# Side-chain swaps in a nanobody against an HxlR-family regulator

The target is an HxlR-family transcriptional regulator from Bacteroidota.

Target sequence: MQDFIHDKRVYYSPVEFAMAYIGGTWKIPVILALENGPLRYGDLKNAITHITDKMLNTQLRDLEKKGMLTRTIFREKPPRVEYALTERALQSLPAIRALEAYGRMLMREEAGGIIERDA

Starting nanobody sequence: EVQLVESGGGVVQPGGSLRLSCAASGFTISDHYLYWYRQAAGIERELIASILSSRYINYVDSVKGRFTISRDNSENTMYLQMNSLRAEDTGLYYCTARPSNYRNRQGLAEGYWGQGTLVTVSS

Predicted starting complex, target first:
Amino acid sequence: MQDFIHDKRVYYSPVEFAMAYIGGTWKIPVILALENGPLRYGDLKNAITHITDKMLNTQLRDLEKKGMLTRTIFREKPPRVEYALTERALQSLPAIRALEAYGRMLMREEAGGIIERDA
Amino acid sequence: EVQLVESGGGVVQPGGSLRLSCAASGFTISDHYLYWYRQAAGIERELIASILSSRYINYVDSVKGRFTISRDNSENTMYLQMNSLRAEDTGLYYCTARPSNYRNRQGLAEGYWGQGTLVTVSS
Repeated sequence: MQDFIHDKRVYYSPVEFAMAYIGGTWKIPVILALENGPLRYGDLKNAITHITDKMLNTQLRDLEKKGMLTRTIFREKPPRVEYALTERALQSLPAIRALEAYGRMLMREEAGGIIERDA
Repeated sequence: EVQLVESGGGVVQPGGSLRLSCAASGFTISDHYLYWYRQAAGIERELIASILSSRYINYVDSVKGRFTISRDNSENTMYLQMNSLRAEDTGLYYCTARPSNYRNRQGLAEGYWGQGTLVTVSS
């Protein structure tokens, strides 16, 4: 396996590298919340159940640094600030959908196990 | 320097069609993600359509199937074809653009609105 070095860090597989961009608790929820277009911060926070301001701000800065989203300010009163996915982030959606399909299969198996468990 | 000029609005009866244009100057639209927003009286601007590339085109549910966003990079212009117009489509329509290259932006990108073009759907 050929190692990959990026930003002073070594990655041992393409999947490991991809997880730097979409992994963790909150990056996929943020990407999914923005998949249909730009949102303002408040709308984005409201779309992600249980995320705190601190968590959301951290994820937005990291995703922006990694080129996964952009932040745009519009000159108006009060200023309008929107977050939007880049094409790089949109290209992750097929992978995220595959993970979703796998998760639904696992959830169905757990529900079937509960249903099949006799008293 | 950066300008977006919307045109093509007007008065139309329900069921009618309009084609809005957004001419860009000061930048090349081929390097940008393109959007249409609309603003009804007393409401903030709301996104209605986006075209990021030929594979990433999105619409809000209220216009899906009736509106088509497109671009003509040779004319540096984007379009919104609006069919089967309804009274609730009445409003001021704005276009905007965001750079598509994530590596060109270090920090907060500044967004621009044009003056908008008015669409009135009434009998």

The site centres on target strand residues L69–F74 and R80–L85. Around them lie loop residues, including N36, G37, P38 and G67, and helical residues, including E64, E87, R88 and L90. The nanobody meets this surface with all three CDRs and part of its framework. Numbering is sequential along each chain and follows no antibody scheme.

All structures and effects are computed rather than measured, with each outcome resting on a model's assessment of the interface. Each candidate is compared with the parent sequence, the best design up to that point.

## 1. Y35W/R98L

With Y35W/R98L, predicted binding is much weaker. In the parent sequence, binder Y35 and R98 both lie against target P38. R98 also contacts target F74, hydrogen-bonds to T72 and forms a salt bridge with E82. Leucine can make neither polar interaction, and tryptophan may crowd P38, but the candidate cannot be placed reliably and either swap could be responsible.

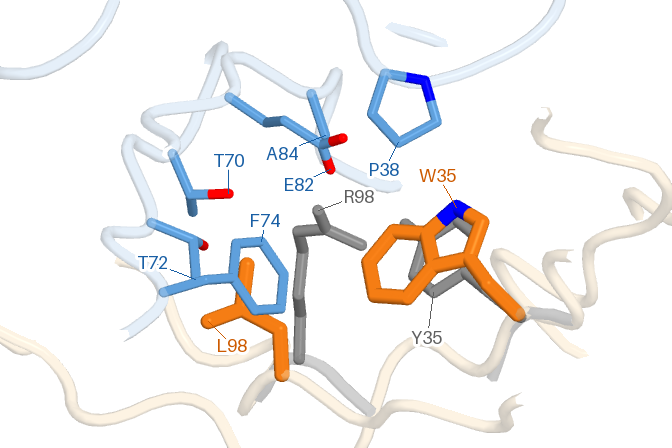
Y35W/R98L laid onto the parent pose, with old side chains in gray, new ones in orange and target residues, including P38, T72, F74 and E82, in blue. Each close-up shows one of several predicted models, with close polar atoms joined by dashes; the discussion ignores those that don't recur across predictions.

## 2. Y102E

Y102E in CDR3 is predicted to be neutral. The tyrosine rests against target G67, T86 and R88, whereas the glutamate contacts T70 and forms no salt bridge with R88. The aromatic ring appears dispensable, but the swap is not retained.

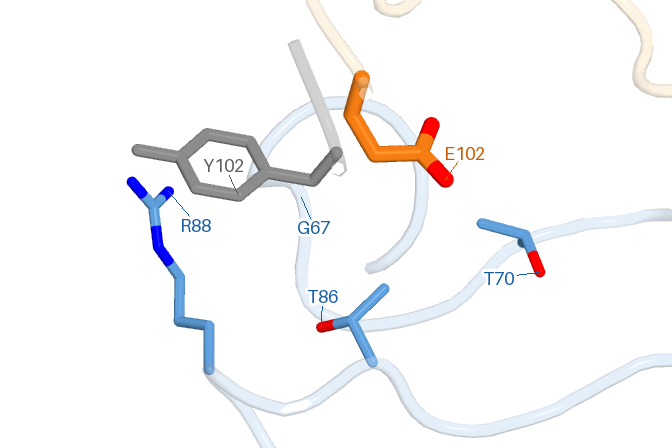
Y102E with target G67, T70, T86 and R88.

## 3. R98H/A109L

The CDR3 pair R98H/A109L ranks far lower. Binder A109 hydrogen-bonds to target R71 and I73 through backbone atoms, which leucine also has. Histidine, however, is shorter than arginine and mostly uncharged, so it probably cannot keep the salt bridge to target E82. No dependable model of the complex is available to confirm this.

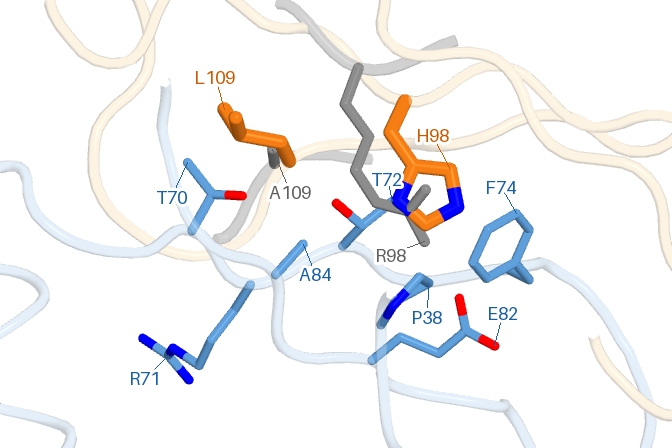
R98H/A109L with target P38, R71, T72, F74 and E82.

## 4. R103Y/E110G

R103Y/E110G, also in CDR3, makes the modelled interaction much weaker. Binder R103 sits near the like-charged target R88, while binder E110 forms a salt bridge with target R75. Losing that bridge and loosening the loop with glycine may outweigh any relief of repulsion, although the candidate's placement is uncertain and the tyrosine could also contribute.

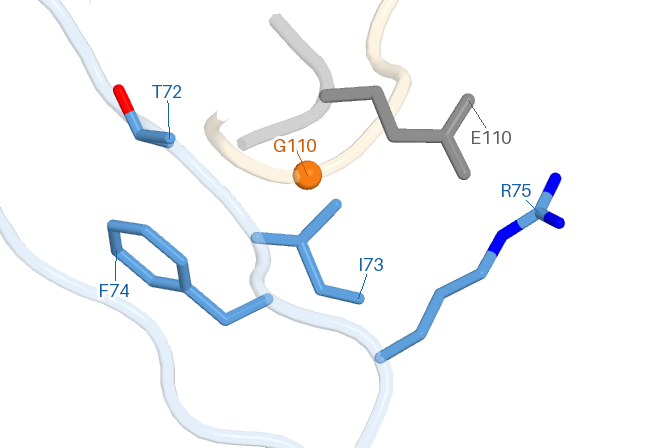
E110G laid onto the parent pose beside target T72, I73, F74 and R75.

## 5. Y33L/Y112M

For Y33L/Y112M, predicted binding is essentially unchanged. Y33 in CDR1 contacts target T86 and E87 and hydrogen-bonds to the E87 backbone, whereas leucine only grazes target L85. CDR3 position 112 stays peripheral, and the backbone hydrogen bond of binder G111 moves from target I73 to R75. The Y33 contacts seem to add little overall, unless the other changes compensate. Neither swap is kept.

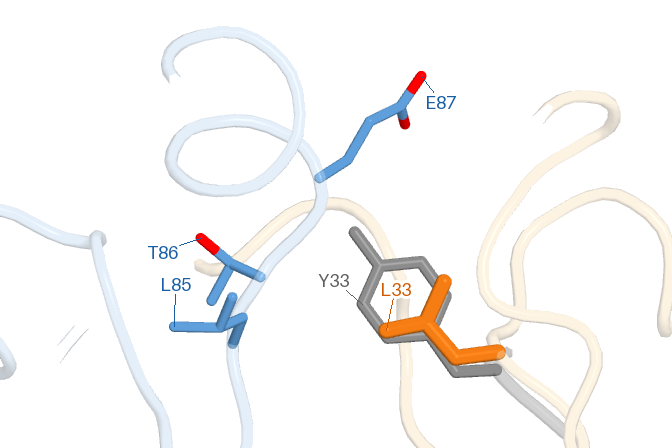
Y33L with target L85, T86 and E87.

## 6. L52I/S53Y

The CDR2 candidate L52I/S53Y ranks about level with the parent sequence. Isoleucine preserves the hydrophobic contact with target L90, and tyrosine covers target E87, which serine hardly reaches. Binder R98 also settles against target T72. The extra contact brings no evident advantage, and the starting design remains the parent sequence.

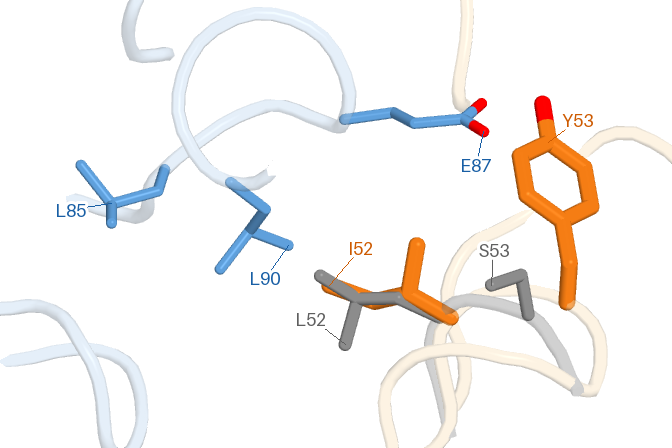
L52I/S53Y with target L85, E87 and L90.

## 7. R105A/A109L

With R105A/A109L in CDR3, the modelled interaction gets stronger. Binder R105 has no persistent partner, and alanine there only brushes target T70. Binder L109 keeps the backbone hydrogen bonds to target R71 and I73 and adds contact with T70 and T72.

Alternate residues of a strand face the same way, so these threonines plausibly offer leucine a small nonpolar patch. Removing the arginine may help too, and neither swap is tested alone. Since A109L is accommodated here, R98H is the likelier cause of the loss in candidate 3. R105A/A109L becomes the parent sequence.

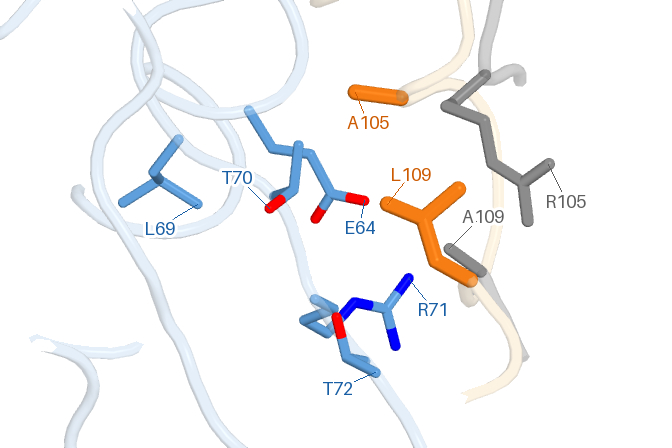
R105A/A109L with target E64, L69, T70, R71 and T72.

## 8. Y56V/R103H

Y56V/R103H is predicted to be strongly deleterious. In the new parent sequence, Y56 in CDR2 only skims target L90 and binder R103 has no lasting contact. The candidate has no well-defined position on the target, and these sparse contacts do not explain why.

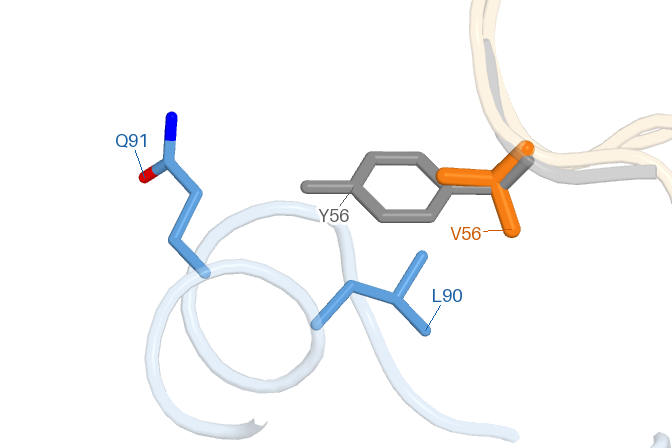
Y56V laid onto the parent pose near target L90 and Q91.

## 9. R98L/A105M

R98L/A105M sharply reduces predicted binding. No reliable complex emerges, but leucine at binder position 98 again lacks the groups that bond to target T72 and E82. That fits the earlier R98 swaps, though a larger residue at binder position 105, near target T70, may add to the cost.

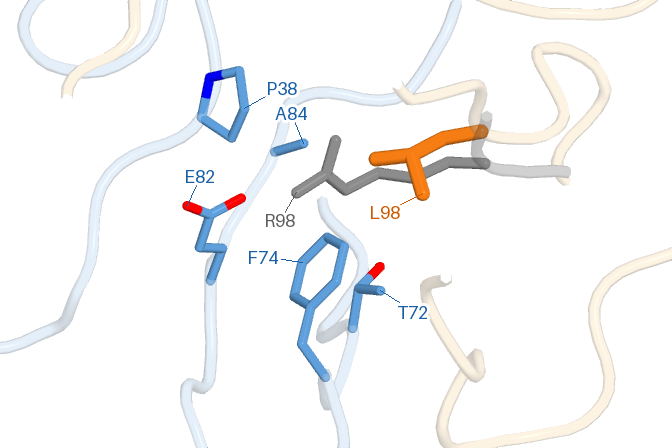
R98L with target P38, T72, F74, E82 and A84.

## 10. Y56L/A105W

The Y56L/A105W candidate ranks far lower. Binder Y56 and A105 make only light contact with target L90 and T70, respectively, and their replacements cannot be located with confidence. Tryptophan may be too bulky, or the tyrosine may support CDR2 in a way leucine cannot.

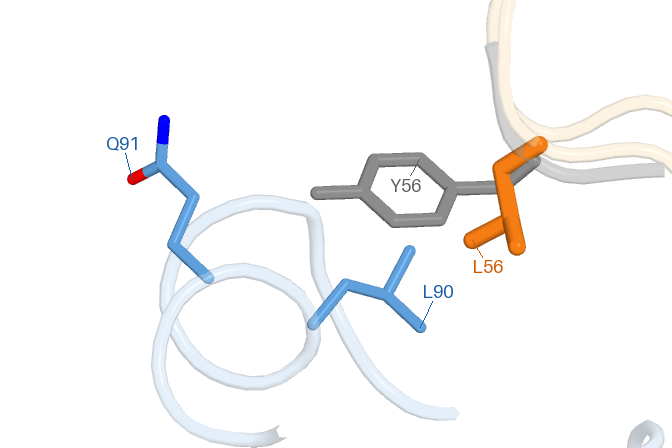
Y56L laid onto the parent pose near target L90 and Q91.

## 11. R98Q/G107E

With R98Q/G107E in CDR3, predicted binding is far weaker. Glutamine can donate hydrogen bonds but has no charge to pair with target E82. Binder G107 lies close to target E64 and R71, where glutamate could be repelled by E64 or strain the loop. Both explanations are inferences, because the model does not settle on an arrangement.

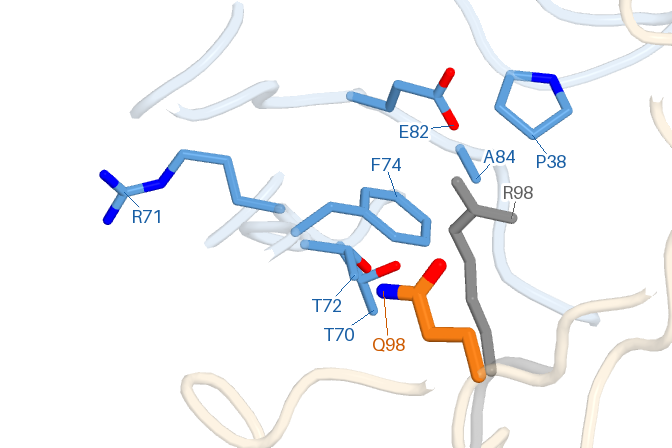
R98Q laid onto the parent pose among target P38, T72, F74 and E82.

## 12. Y56D/G107S

Y56D/G107S greatly weakens the modelled interaction. In the parent geometry, aspartate would bring a charge beside the hydrophobic target L90, and serine would add a side chain near target E64 and R71. The candidate's own geometry is unresolved. Each candidate altering binder Y56 or G107 fares poorly, but always with a second swap present.

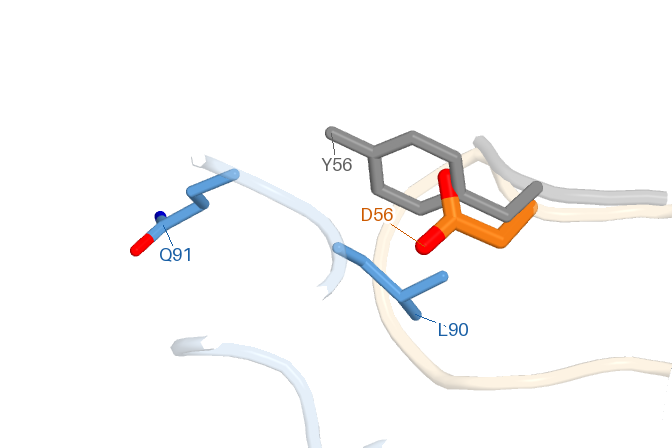
Y56D laid onto the parent pose near target L90 and Q91.

## 13. Y33A

Y33A in CDR1 is predicted to be beneficial. Alanine gives up the tyrosine's contact and hydrogen bond with target E87 and finds no steady partner itself. Instead, binder S100 gains a backbone-to-backbone hydrogen bond with E87, and the backbone of binder G107 bonds to target E64.

Removing the ring probably lets CDR3 settle closer. The leucine of candidate 5 may be too large to allow this, although its sequence background differs. Y33A is carried forward.

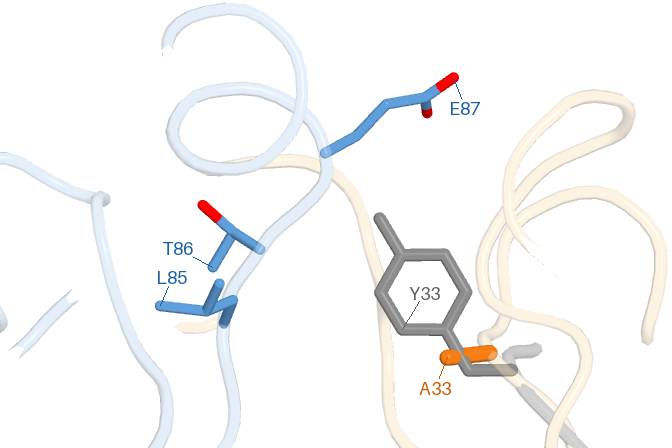
Y33A with target L85, T86 and E87.

## 14. Q106N

Q106N in CDR3 leaves predicted binding unchanged. The glutamine makes glancing contact with target E64 and K65, which the shorter asparagine does not sustain. That contact seems to matter little, and the parent sequence keeps Q106.

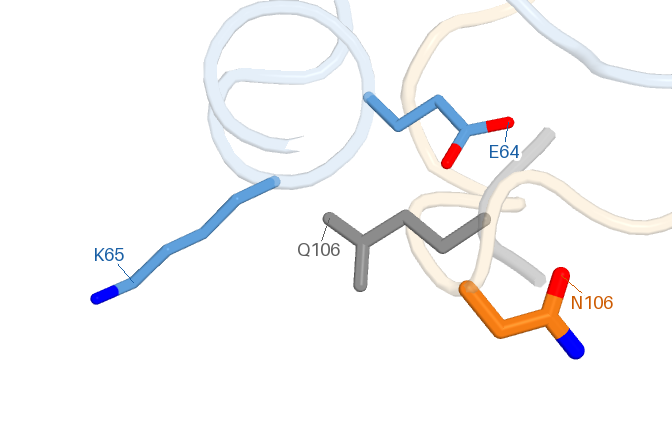
Q106N with target E64 and K65.

## 15. I29F/Y102A

With I29F/Y102A, predicted binding is improved. CDR1 position 29 has no stable target contact before or after. Binder Y102 only grazes target G67 in this parent sequence, whereas alanine fits against both G67 and R88. Binder A105 also gains contact with G67, binder R98 trades target F74 for A84, and binder Y56 loses a contact with target L93.

A small side chain plausibly lets CDR3 approach the exposed backbone at G67, although an indirect effect of F29 cannot be excluded. Both swaps join the parent sequence.

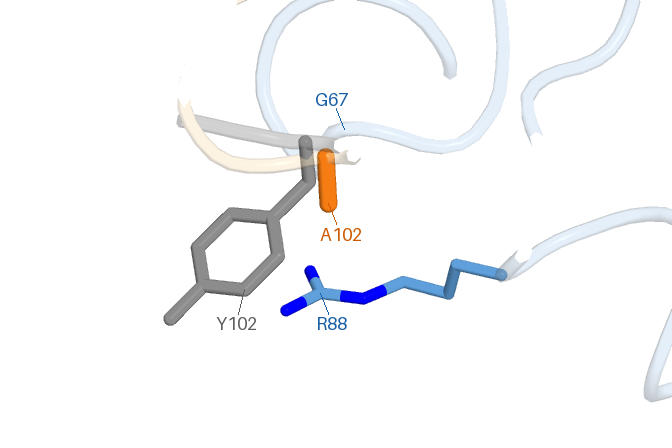
Y102A with target G67 and R88.

## 16. N58T/T96K

N58T/T96K ranks far lower than the parent sequence. N58 in CDR2 hydrogen-bonds to the backbone of target E35 and lies against N36, while T96 in CDR3 contacts target F74. Threonine may be too short for that bond, and lysine would put a long, charged chain beside the F74 ring. The complex is not reliably modelled, and the effects cannot be separated.

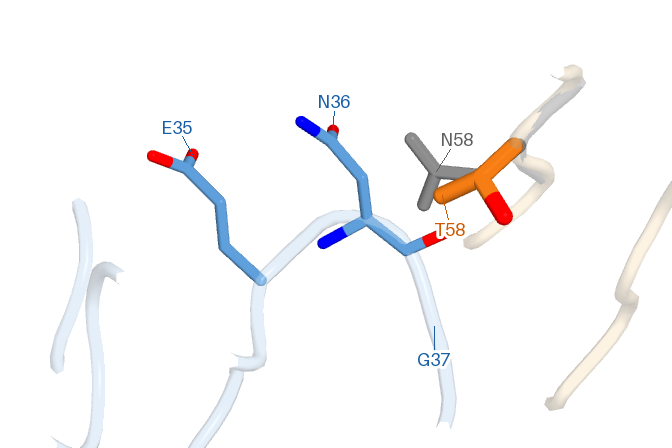
N58T laid onto the parent pose beside target E35, N36 and G37.

## What the predictions favor

The best design is candidate 15, which carries I29F/Y33A/Y102A/R105A/A109L. It ranks far higher than the start and has a confidently predicted interface.

Final sequence: EVQLVESGGGVVQPGGSLRLSCAASGFTFSDHALYWYRQAAGIERELIASILSSRYINYVDSVKGRFTISRDNSENTMYLQMNSLRAEDTGLYYCTARPSNARNAQGLLEGYWGQGTLVTVSS

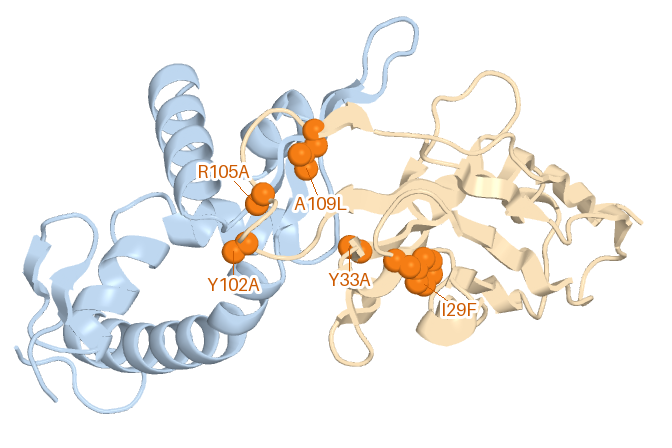
The final complex, with the target in pale blue, the binder in pale orange and side chains that differ from the start as orange spheres.

The predictions favor a CDR3 that runs along the target strand, with the backbones of binder L109 and G111 bonding to the target's R71–I73 stretch and binder L108 and L109 covering nearby side chains. Arginine is preferred at binder position 98, opposite target E82: every candidate replacing it ranks far lower, though each carries another swap.

Further charge pairs join binder E44, R45 and E110 to target R40, E76 and R75, respectively. Binder Y35 and L47 cover target P38, binder T96 and W113 meet target F74, and binder Y37 and N58 supply hydrogen bonds. The framework residues among these are never varied, so their roles rest on modelled contacts alone.

Small side chains are favored at binder position 33 and, less certainly, at 102 and 105, apparently because they let CDR3 approach target G67 and E87. Binder positions 52, 53, 106 and 112 tolerate the swaps tried. On the evidence of paired swaps, the predictions disfavor removing the charge of binder R98 or E110, replacing Y56, N58, R103 or G107, and adding bulk at 35, 96 or 105.